Substitutions in a minibinder against lumazine synthase

The target is 6,7-dimethyl-8-ribityllumazine synthase from Ichthyocystis, an enzyme of riboflavin biosynthesis. The site combines a strand near its N terminus, the acidic loop that follows, and an aromatic patch on its C-terminal helix.

Target sequence: MSERNFIRAEVPFDVSDLNLVVGVVTSRFNSDITLPLRDKCVDRLLSRGVSTSCLVHADVPGSLEISYALSLIAARQFPLDVMVAIGCVIRGDTFHFDVVAMQSSSSIYRVQEAQGVPVVNGILTTDNFQQASDRISRGDDFADCAIEMAFLRRFFSS

Starting 66-residue binder: QVDPKELLELLRRPDVYAVIAKYVKKDGKKVEYRFYFLDKDGNELEKVEAELTYSELFDAFKKANQ

Modelled complex:
């Protein structure tokens, strides 16, 4: 029986010499939230040394369309280290919210598994607009998560 | 401090179960890490520092996993 070596490596703040290629897919629905959220995420990536020329952007009408655009990027973009999904689903009066929230997140996991590229789920799912607005600053966390997953993946890719 | 070849030798030790790499500093293209090599019970086998490029870091781990 072989034993696996476990590794835990701290990620330096400055990752500019990694030349990370990051896909960013943004939903236009609730753009008062999603555009500032994307901008926060992108600004954080840039501040940590990701180049603007290494960002691959797409935008889509709504959160249910994010996974398809992620699949298109993963099929065409080489190299590709990580992707970030940016969206916002705010609860309404019907079961529709639950369908959109569950399916948009589930389909992102399927893309990640199918393409072998980590995807940060930055789709906010909240009960109201104010909760979503209060969470725009989480864009920094999504960027940091993306960098950490890209870094981890580099230890295992050939 | 150890160089990338010495780091690879430590990574290949059969009694090493886990490696923890703590970031120390980045100076230009070189990143200094402190590596802790642990056995399966979590006991520290070795503690070393290495100053590496990102390429040297990932290459050492990729070779150790081959």
């Amino acid at each position: 029986m072989s034993e696996r070596n476990f590794i835990r490596a701290e990620v330096p703040f400055d990752v500019s010499d990694l030349n990370l290629v990051v896909g960013v897919v943004t939903s236009r629905f609730n753009s008062d939230i999603t555009l500032p959220l994307r901008d926060k995420c992108v600004d954080r990536l840039l501040s940590r040394g990701v180049s603007t020329s290494c960002l691959v952007h797409a935008d889509v009408p709504g959160s249910l369309e994010i996974s398809y655009a992620l699949s298109l990027i993963a099929a065409r973009q080489f190299p590709l280290d990580v992707m970030v999904a940016i969206g916002c689903v705010i609860r309404g009066d019907t079961f529709h919210f639950d369908v959109v929230a569950m399916q948009s997140s589930s389909s992102i996991y399927r893309v990640q598994e199918a393409q072998g590229v980590p995807v940060v789920n930055g789709i906010l799912t909240t009960d109201n607009f104010q909760q979503a607005s209060d969470r725009i600053s989480r864009g920094d966390d999504f960027a940091d998560c993306a960098i950490e997953m890209a870094f981890l993946r580099r230890f295992f890719s050939s | 401090q150890v160089d990338p070849k010495e780091l690879l030798e430590l990574l290949r030790r059969p009694d090493v179960y886990a490696v923890i790499a703590k970031y120390v500093k980045k100076d230009g293209k070189k990143v200094e890490y402190r590596f802790y090599f642990l056995d399966k019970d979590g006991n520290e086998l070795e503690k070393v520092e290495a100053e590496l490029t990102y390429s040297e870091l990932f290459d050492a781990f990729k070779k150790a996993n081959q």

All structures and outcomes here come from computation, and none was measured experimentally.

At the start, the binder's first strand pairs with the target's strand through backbone hydrogen bonds from binder Tyr17, Val19 and Ala21. The binder's second helix lays Tyr54, Leu57, Phe58 and Phe61 across a surface that includes target Leu18, Phe151 and Phe155. Every substitution is in the binder, and each candidate is built on and compared with the running best, initially the starting design.

The first candidate combines p.Leu11Thr and p.Ala21Gln and scores far below the running best. Binder Leu11, in the first helix, had a backbone hydrogen bond to target Asn5, while binder Ala21 sat against target Ala9. No reliable complex is now predicted. Glutamine may be too polar here, but the two effects cannot be separated.

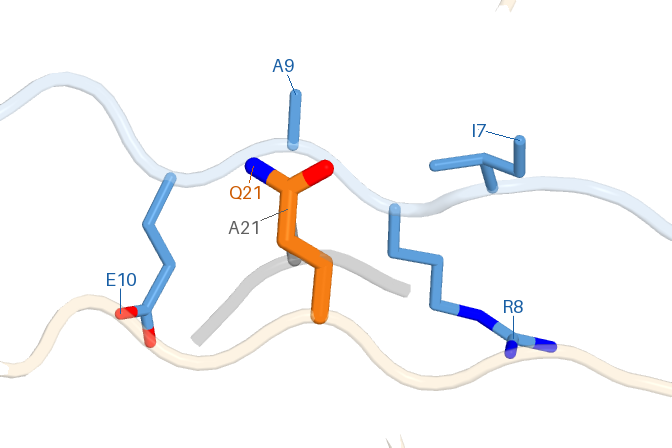
Binder p.Ala21Gln near target Arg8, Ala9 and Glu10, with the old side chain gray, the new one orange and target residues blue. These views use one predicted model apiece and draw its polar contacts as dashes; the text follows the consensus of the predictions, so the two can differ.

Together, p.Ile20Met and p.Tyr33Asp are predicted to weaken binding greatly. Binder Ile20 only grazed target Arg8, whereas binder Tyr33, on the second strand, lay against target Pro12 and hydrogen-bonded to the backbone of target Glu10. The binder's placement becomes uncertain, perhaps because aspartate lacks tyrosine's ring and reach.

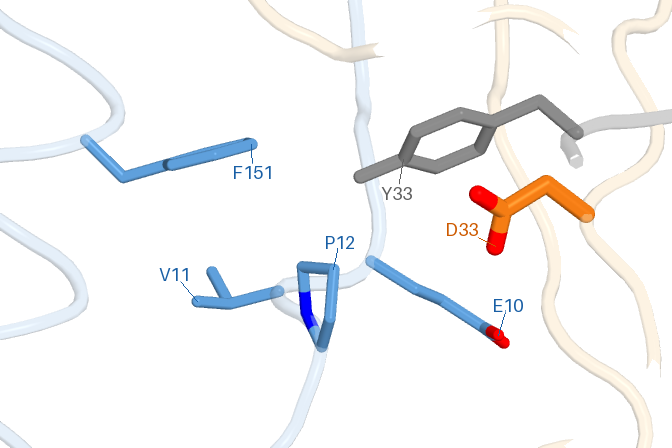
Binder p.Tyr33Asp, overlaid on the earlier pose, near target Glu10 and Pro12.

With p.Lys22Phe and p.Lys26Tyr, the candidate is expected to be a much weaker binder. Both lysines faced acids: binder Lys22 touched target Glu10, and binder Lys26 formed salt bridges with target Asp14 and Asp17. Losing their positive charges could explain why no convincing arrangement emerges.

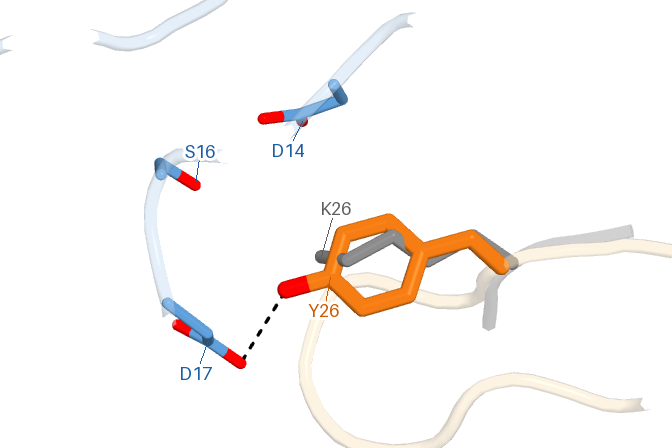
Binder p.Lys26Tyr beside target Asp14, Ser16 and Asp17.

The substitution p.Val19Trp scores about level with the running best and is not kept. Its backbone bonds to target Phe6 and Arg8 persist, and the indole adds packing against target Ile7. This strand position appears to tolerate bulk without profiting from it.

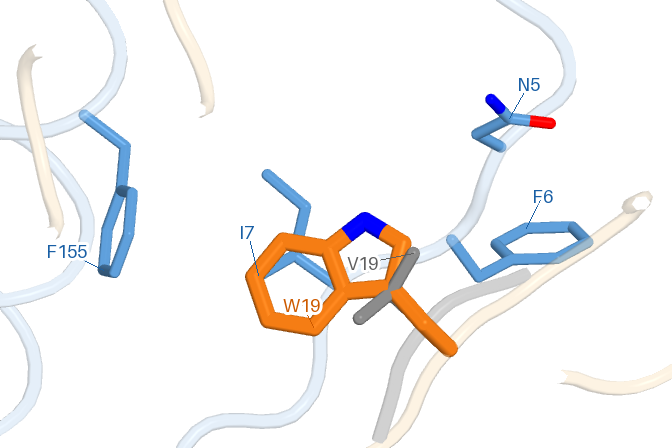
Binder p.Val19Trp near target Phe6, Ile7 and Phe155.

In the second helix, p.Leu57Val is predicted to weaken binding. Valine still meets target Phe155, but binder Tyr33 and Tyr54 lose their packing with target Pro12 and Val15, respectively. A shorter, beta-branched residue may alter how the helix sits.

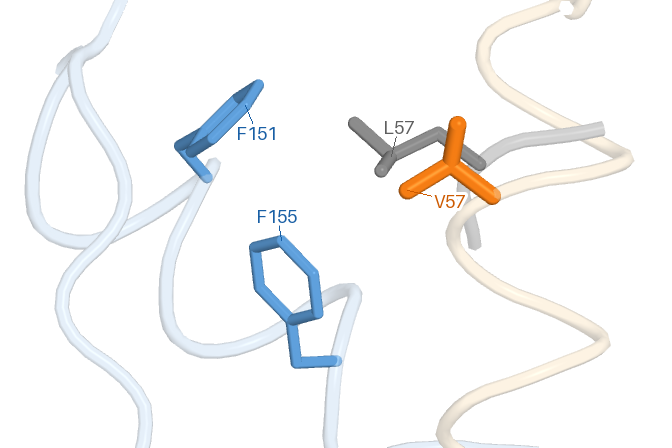
Binder p.Leu57Val beside target Phe151 and Phe155.

One turn along, p.Phe61Met scores below the running best. Methionine touches target Ile7 and Phe155 just as phenylalanine did, so the contacts do not explain the result. A rigid ring may fit this surface more closely than a flexible chain.

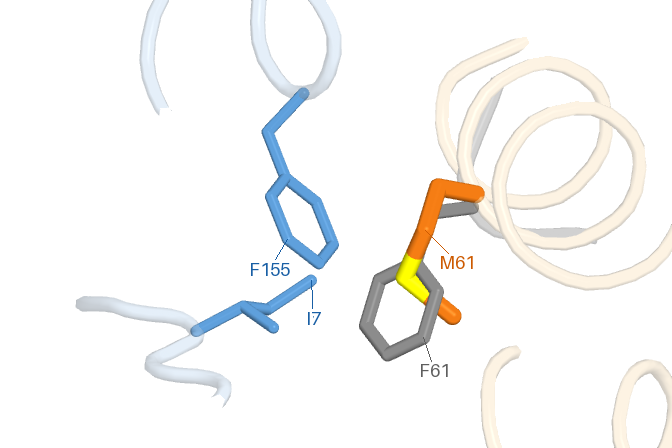
Binder p.Phe61Met with target Ile7 and Phe155.

A much weaker binder is expected from p.Tyr23Glu. This first-strand tyrosine rested on target Pro12 and made a backbone hydrogen bond to target Glu10, and the variant cannot be placed reliably. Glutamate removes the ring and probably brings repulsion from the target's nearby acids.

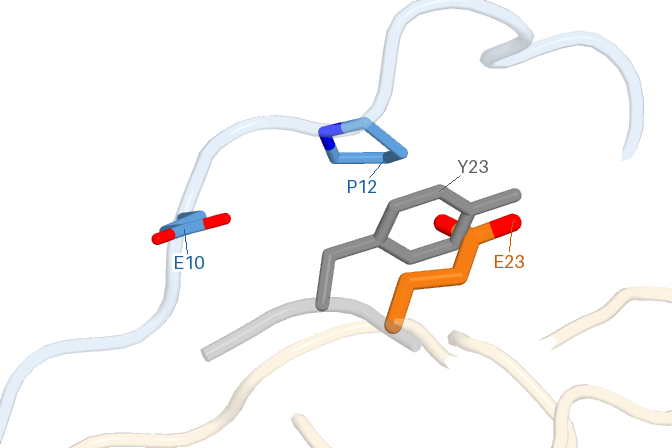
Binder p.Tyr23Glu near target Glu10 and Pro12.

The pair p.Ala21Gln and p.Tyr23Phe scores far below the running best. The original residues packed against target Ala9 and Pro12, and the new complex is too uncertain to interpret. Because phenylalanine retains the ring, suspicion falls on the glutamine, although it has not been tested alone.

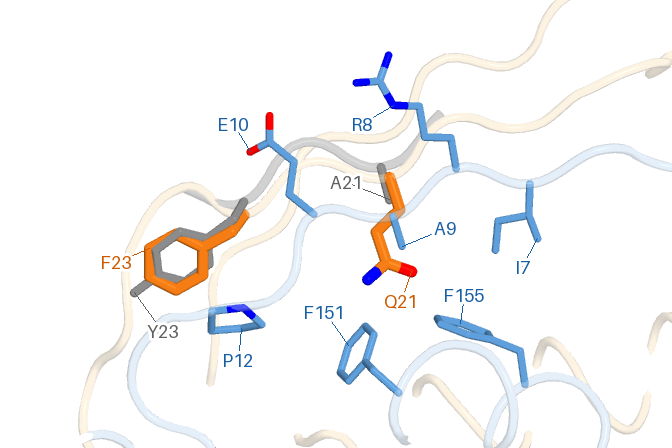
Binder p.Ala21Gln and p.Tyr23Phe, overlaid on the earlier pose, near target Ala9, Glu10 and Pro12.

Combining p.Ala21Leu with p.Lys62Arg is predicted to strengthen binding, and both enter the running best. Binder Leu21 preserves the strand pairing and the contact with target Ala9 while also reaching target Phe155. In the second helix, binder Arg62 trades lysine's hydrogen bond to the backbone of target Ser157 for packing against target Ser158. Binder Asn65 also gains a bond to the backbone of target Phe155. A nonpolar bridge between the target's strand and helix is a plausible cause, but either substitution could contribute.

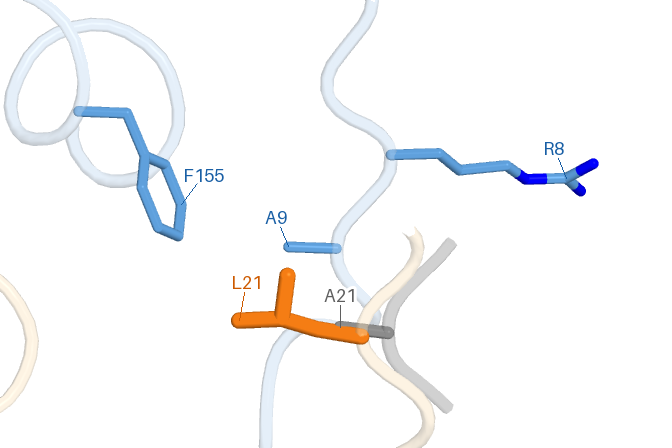
Binder p.Ala21Leu with target Arg8, Ala9 and Phe155.

On that background, p.Leu57Met scores above the running best and is carried forward. Methionine keeps leucine's contact with target Phe155, and binder Asn65 gains a hydrogen bond to the backbone of target Ser157. Taken with the valine result, this suggests that a longer, unbranched side chain helps the helix settle.

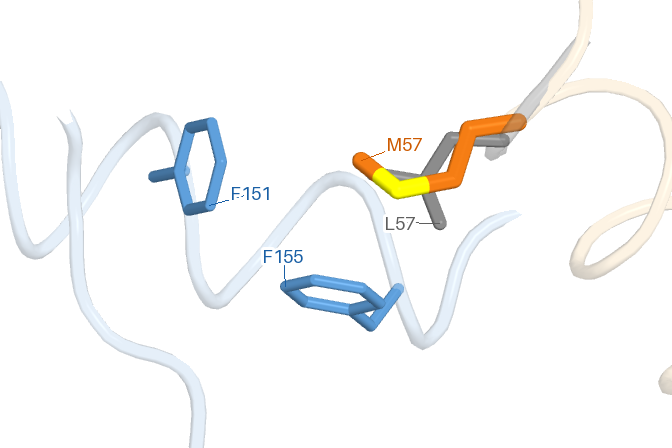
Binder p.Leu57Met beside target Phe151 and Phe155.

The candidate with p.Tyr17Asp and p.Tyr54Phe is expected to be a far weaker binder. Binder Tyr17 paired with target Asn5 and Phe6, and binder Tyr54 hydrogen-bonded to the backbone of target Asp14. One position loses its ring and the other its hydroxyl, and no dependable pose remains to show which matters more.

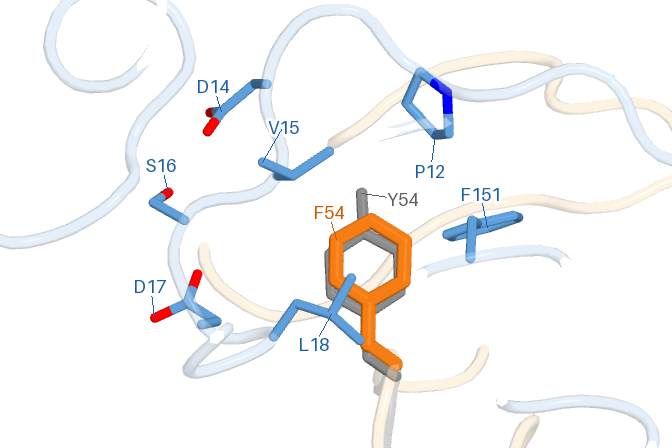
Binder p.Tyr54Phe, overlaid on the earlier pose, near target Pro12, Asp14 and Leu18.

Introducing p.Lys22His and p.Tyr54Val is predicted to weaken binding sharply. In the running best, binder Lys22 forms a salt bridge with target Glu10, and binder Tyr54 nestles among target Pro12, Val15, Asp17, Leu18 and Phe151. The variant has no trustworthy placement, plausibly because histidine is mostly uncharged and valine is too small for that pocket.

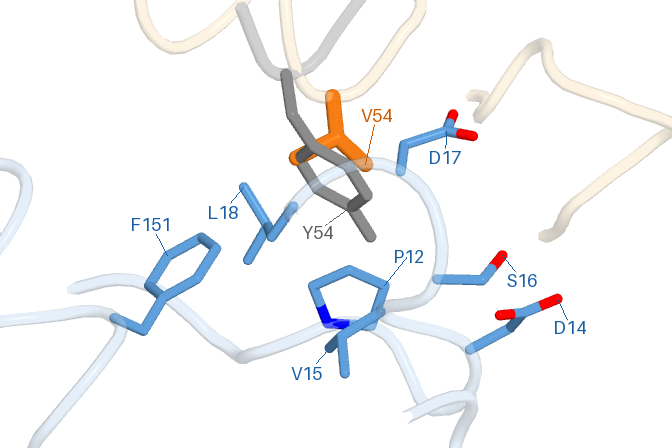
Binder p.Tyr54Val among target Pro12, Val15, Leu18 and Phe151.

On its own, p.Tyr54Phe scores below the running best. The ring keeps most of its neighbours but loses target Val15 and the hydrogen bond to target Asp14, and binder Asn65 loses its bonds to the target backbone. The hydroxyl therefore seems to anchor the helix. The drop is smaller than with p.Tyr17Asp included, which implicates that substitution too.

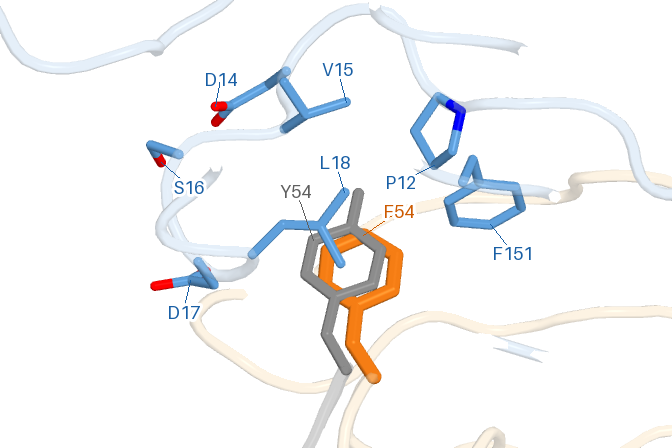
Binder p.Tyr54Phe near target Asp14, Val15 and Phe151.

A weaker binder is expected from p.Ala18Phe with p.Asn65Tyr. Binder residue 18 touches target Phe6 either way. Binder Asn65, at the end of the second helix, hydrogen-bonded to target Arg4 and the backbones of target Phe155 and Ser157, whereas tyrosine lies against target Asn5 and Ile7. Binder Tyr17 also lets go of target Asn5. The lost hydrogen bonds are a likely cost, though neither substitution is isolated.

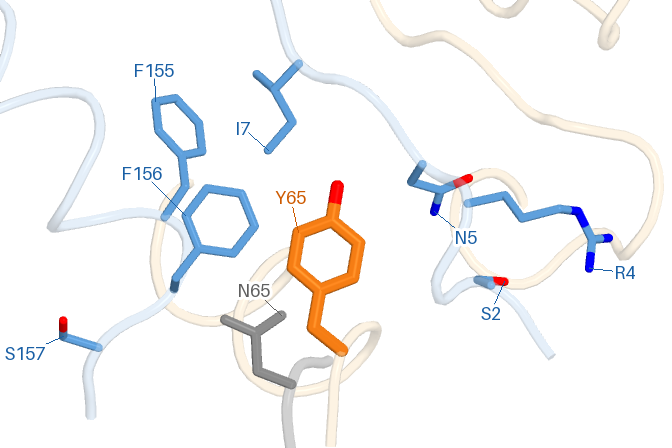
Binder p.Asn65Tyr with target Arg4, Asn5, Ile7 and Phe155.

In the first strand, p.Ile20Thr is predicted to weaken binding. Both side chains merely brush the target, yet binder Tyr17 and Tyr33 lose packing against target Asn5 and Pro12, respectively. The effect may be indirect, with isoleucine supporting the strand's shape.

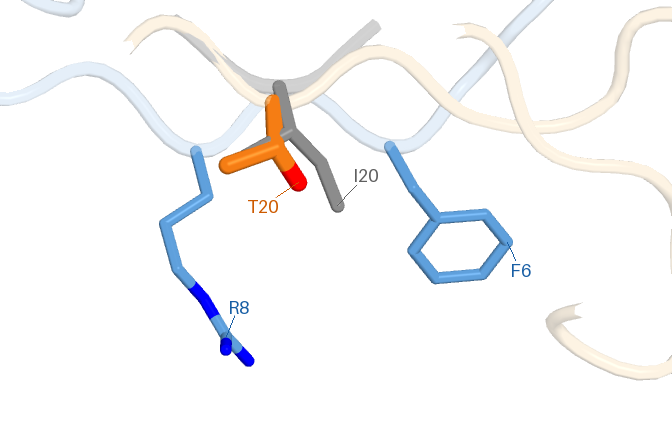
Binder p.Ile20Thr near target Phe6 and Arg8.

Pairing p.Tyr17Asp with p.Ile20Thr gives a candidate that scores far below the running best. Binder Asp17 no longer makes backbone bonds to target Asn5 and Phe6 and only skims that segment. Since threonine alone costs less, aspartate probably adds to the loss, perhaps because it suits strands poorly and lies near target Glu3.

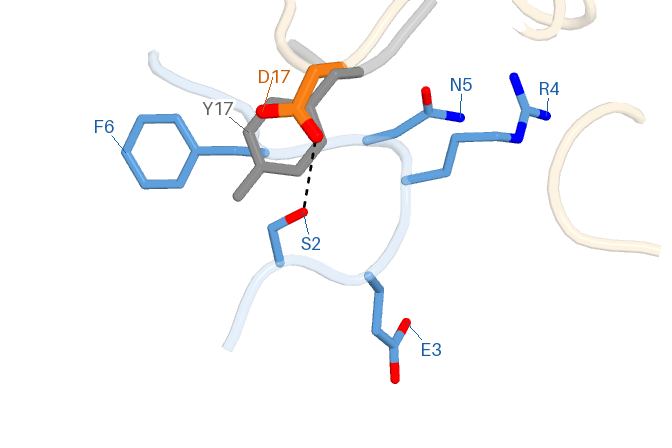
Binder p.Tyr17Asp beside target Glu3, Arg4, Asn5 and Phe6.

The substitution p.Asn65Leu is predicted to weaken binding greatly. Leucine touches target Met1 and Phe156, but its side chain cannot replace asparagine's hydrogen bonds to target Arg4, Phe155 and Ser157. Strand pairing with target Asn5 also disappears. This position appears to need a polar group that links the two ends of the target chain.

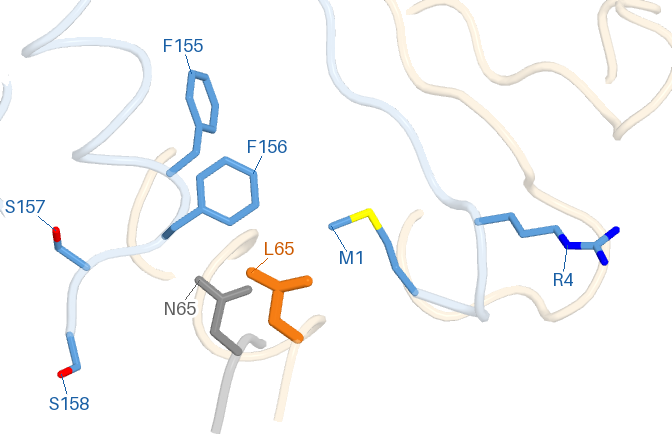
Binder p.Asn65Leu with target Met1, Arg4, Phe155, Phe156 and Ser157.

The best design overall carries p.Ala21Leu, p.Leu57Met and p.Lys62Arg. It scores far above the starting design, and its interface is predicted with confidence.

Final binder: QVDPKELLELLRRPDVYAVILKYVKKDGKKVEYRFYFLDKDGNELEKVEAELTYSEMFDAFRKANQ

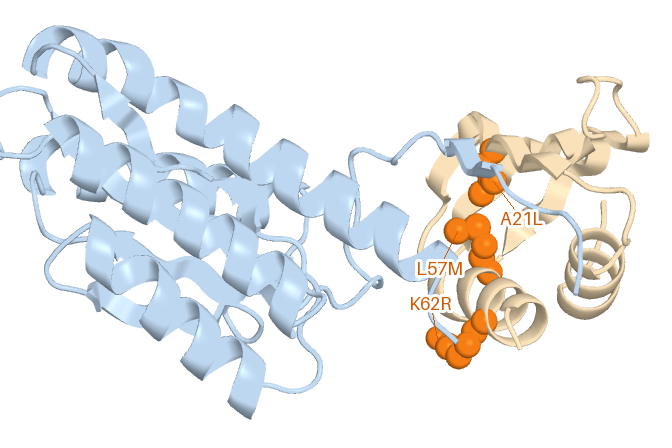
The final complex, with the target pale blue, the binder pale orange and side chains that differ from the start as orange spheres.

The predictions favor a binder that pairs its backbone with the target's N-terminal strand while covering the patch around target Phe155. Along the binder's strands, they favor Tyr17, Ile20 and nonpolar Leu21, with Tyr23 and Tyr33 against target Pro12. Binder Lys22 and Lys26 complement the target's acids, though the evidence for them, as for binder positions 21 and 33, comes from paired substitutions.

On the binder's second helix, the predictions favor both the ring and hydroxyl of Tyr54, long nonpolar Met57, aromatic Phe61 beside the untested Phe58, and hydrogen-bonding Asn65. Binder Arg62 is supported only together with Leu21. They disfavor acids in place of the strand tyrosines, shorter side chains at binder positions 54 and 57, hydrophobic replacements at 65 and, probably, glutamine at 21.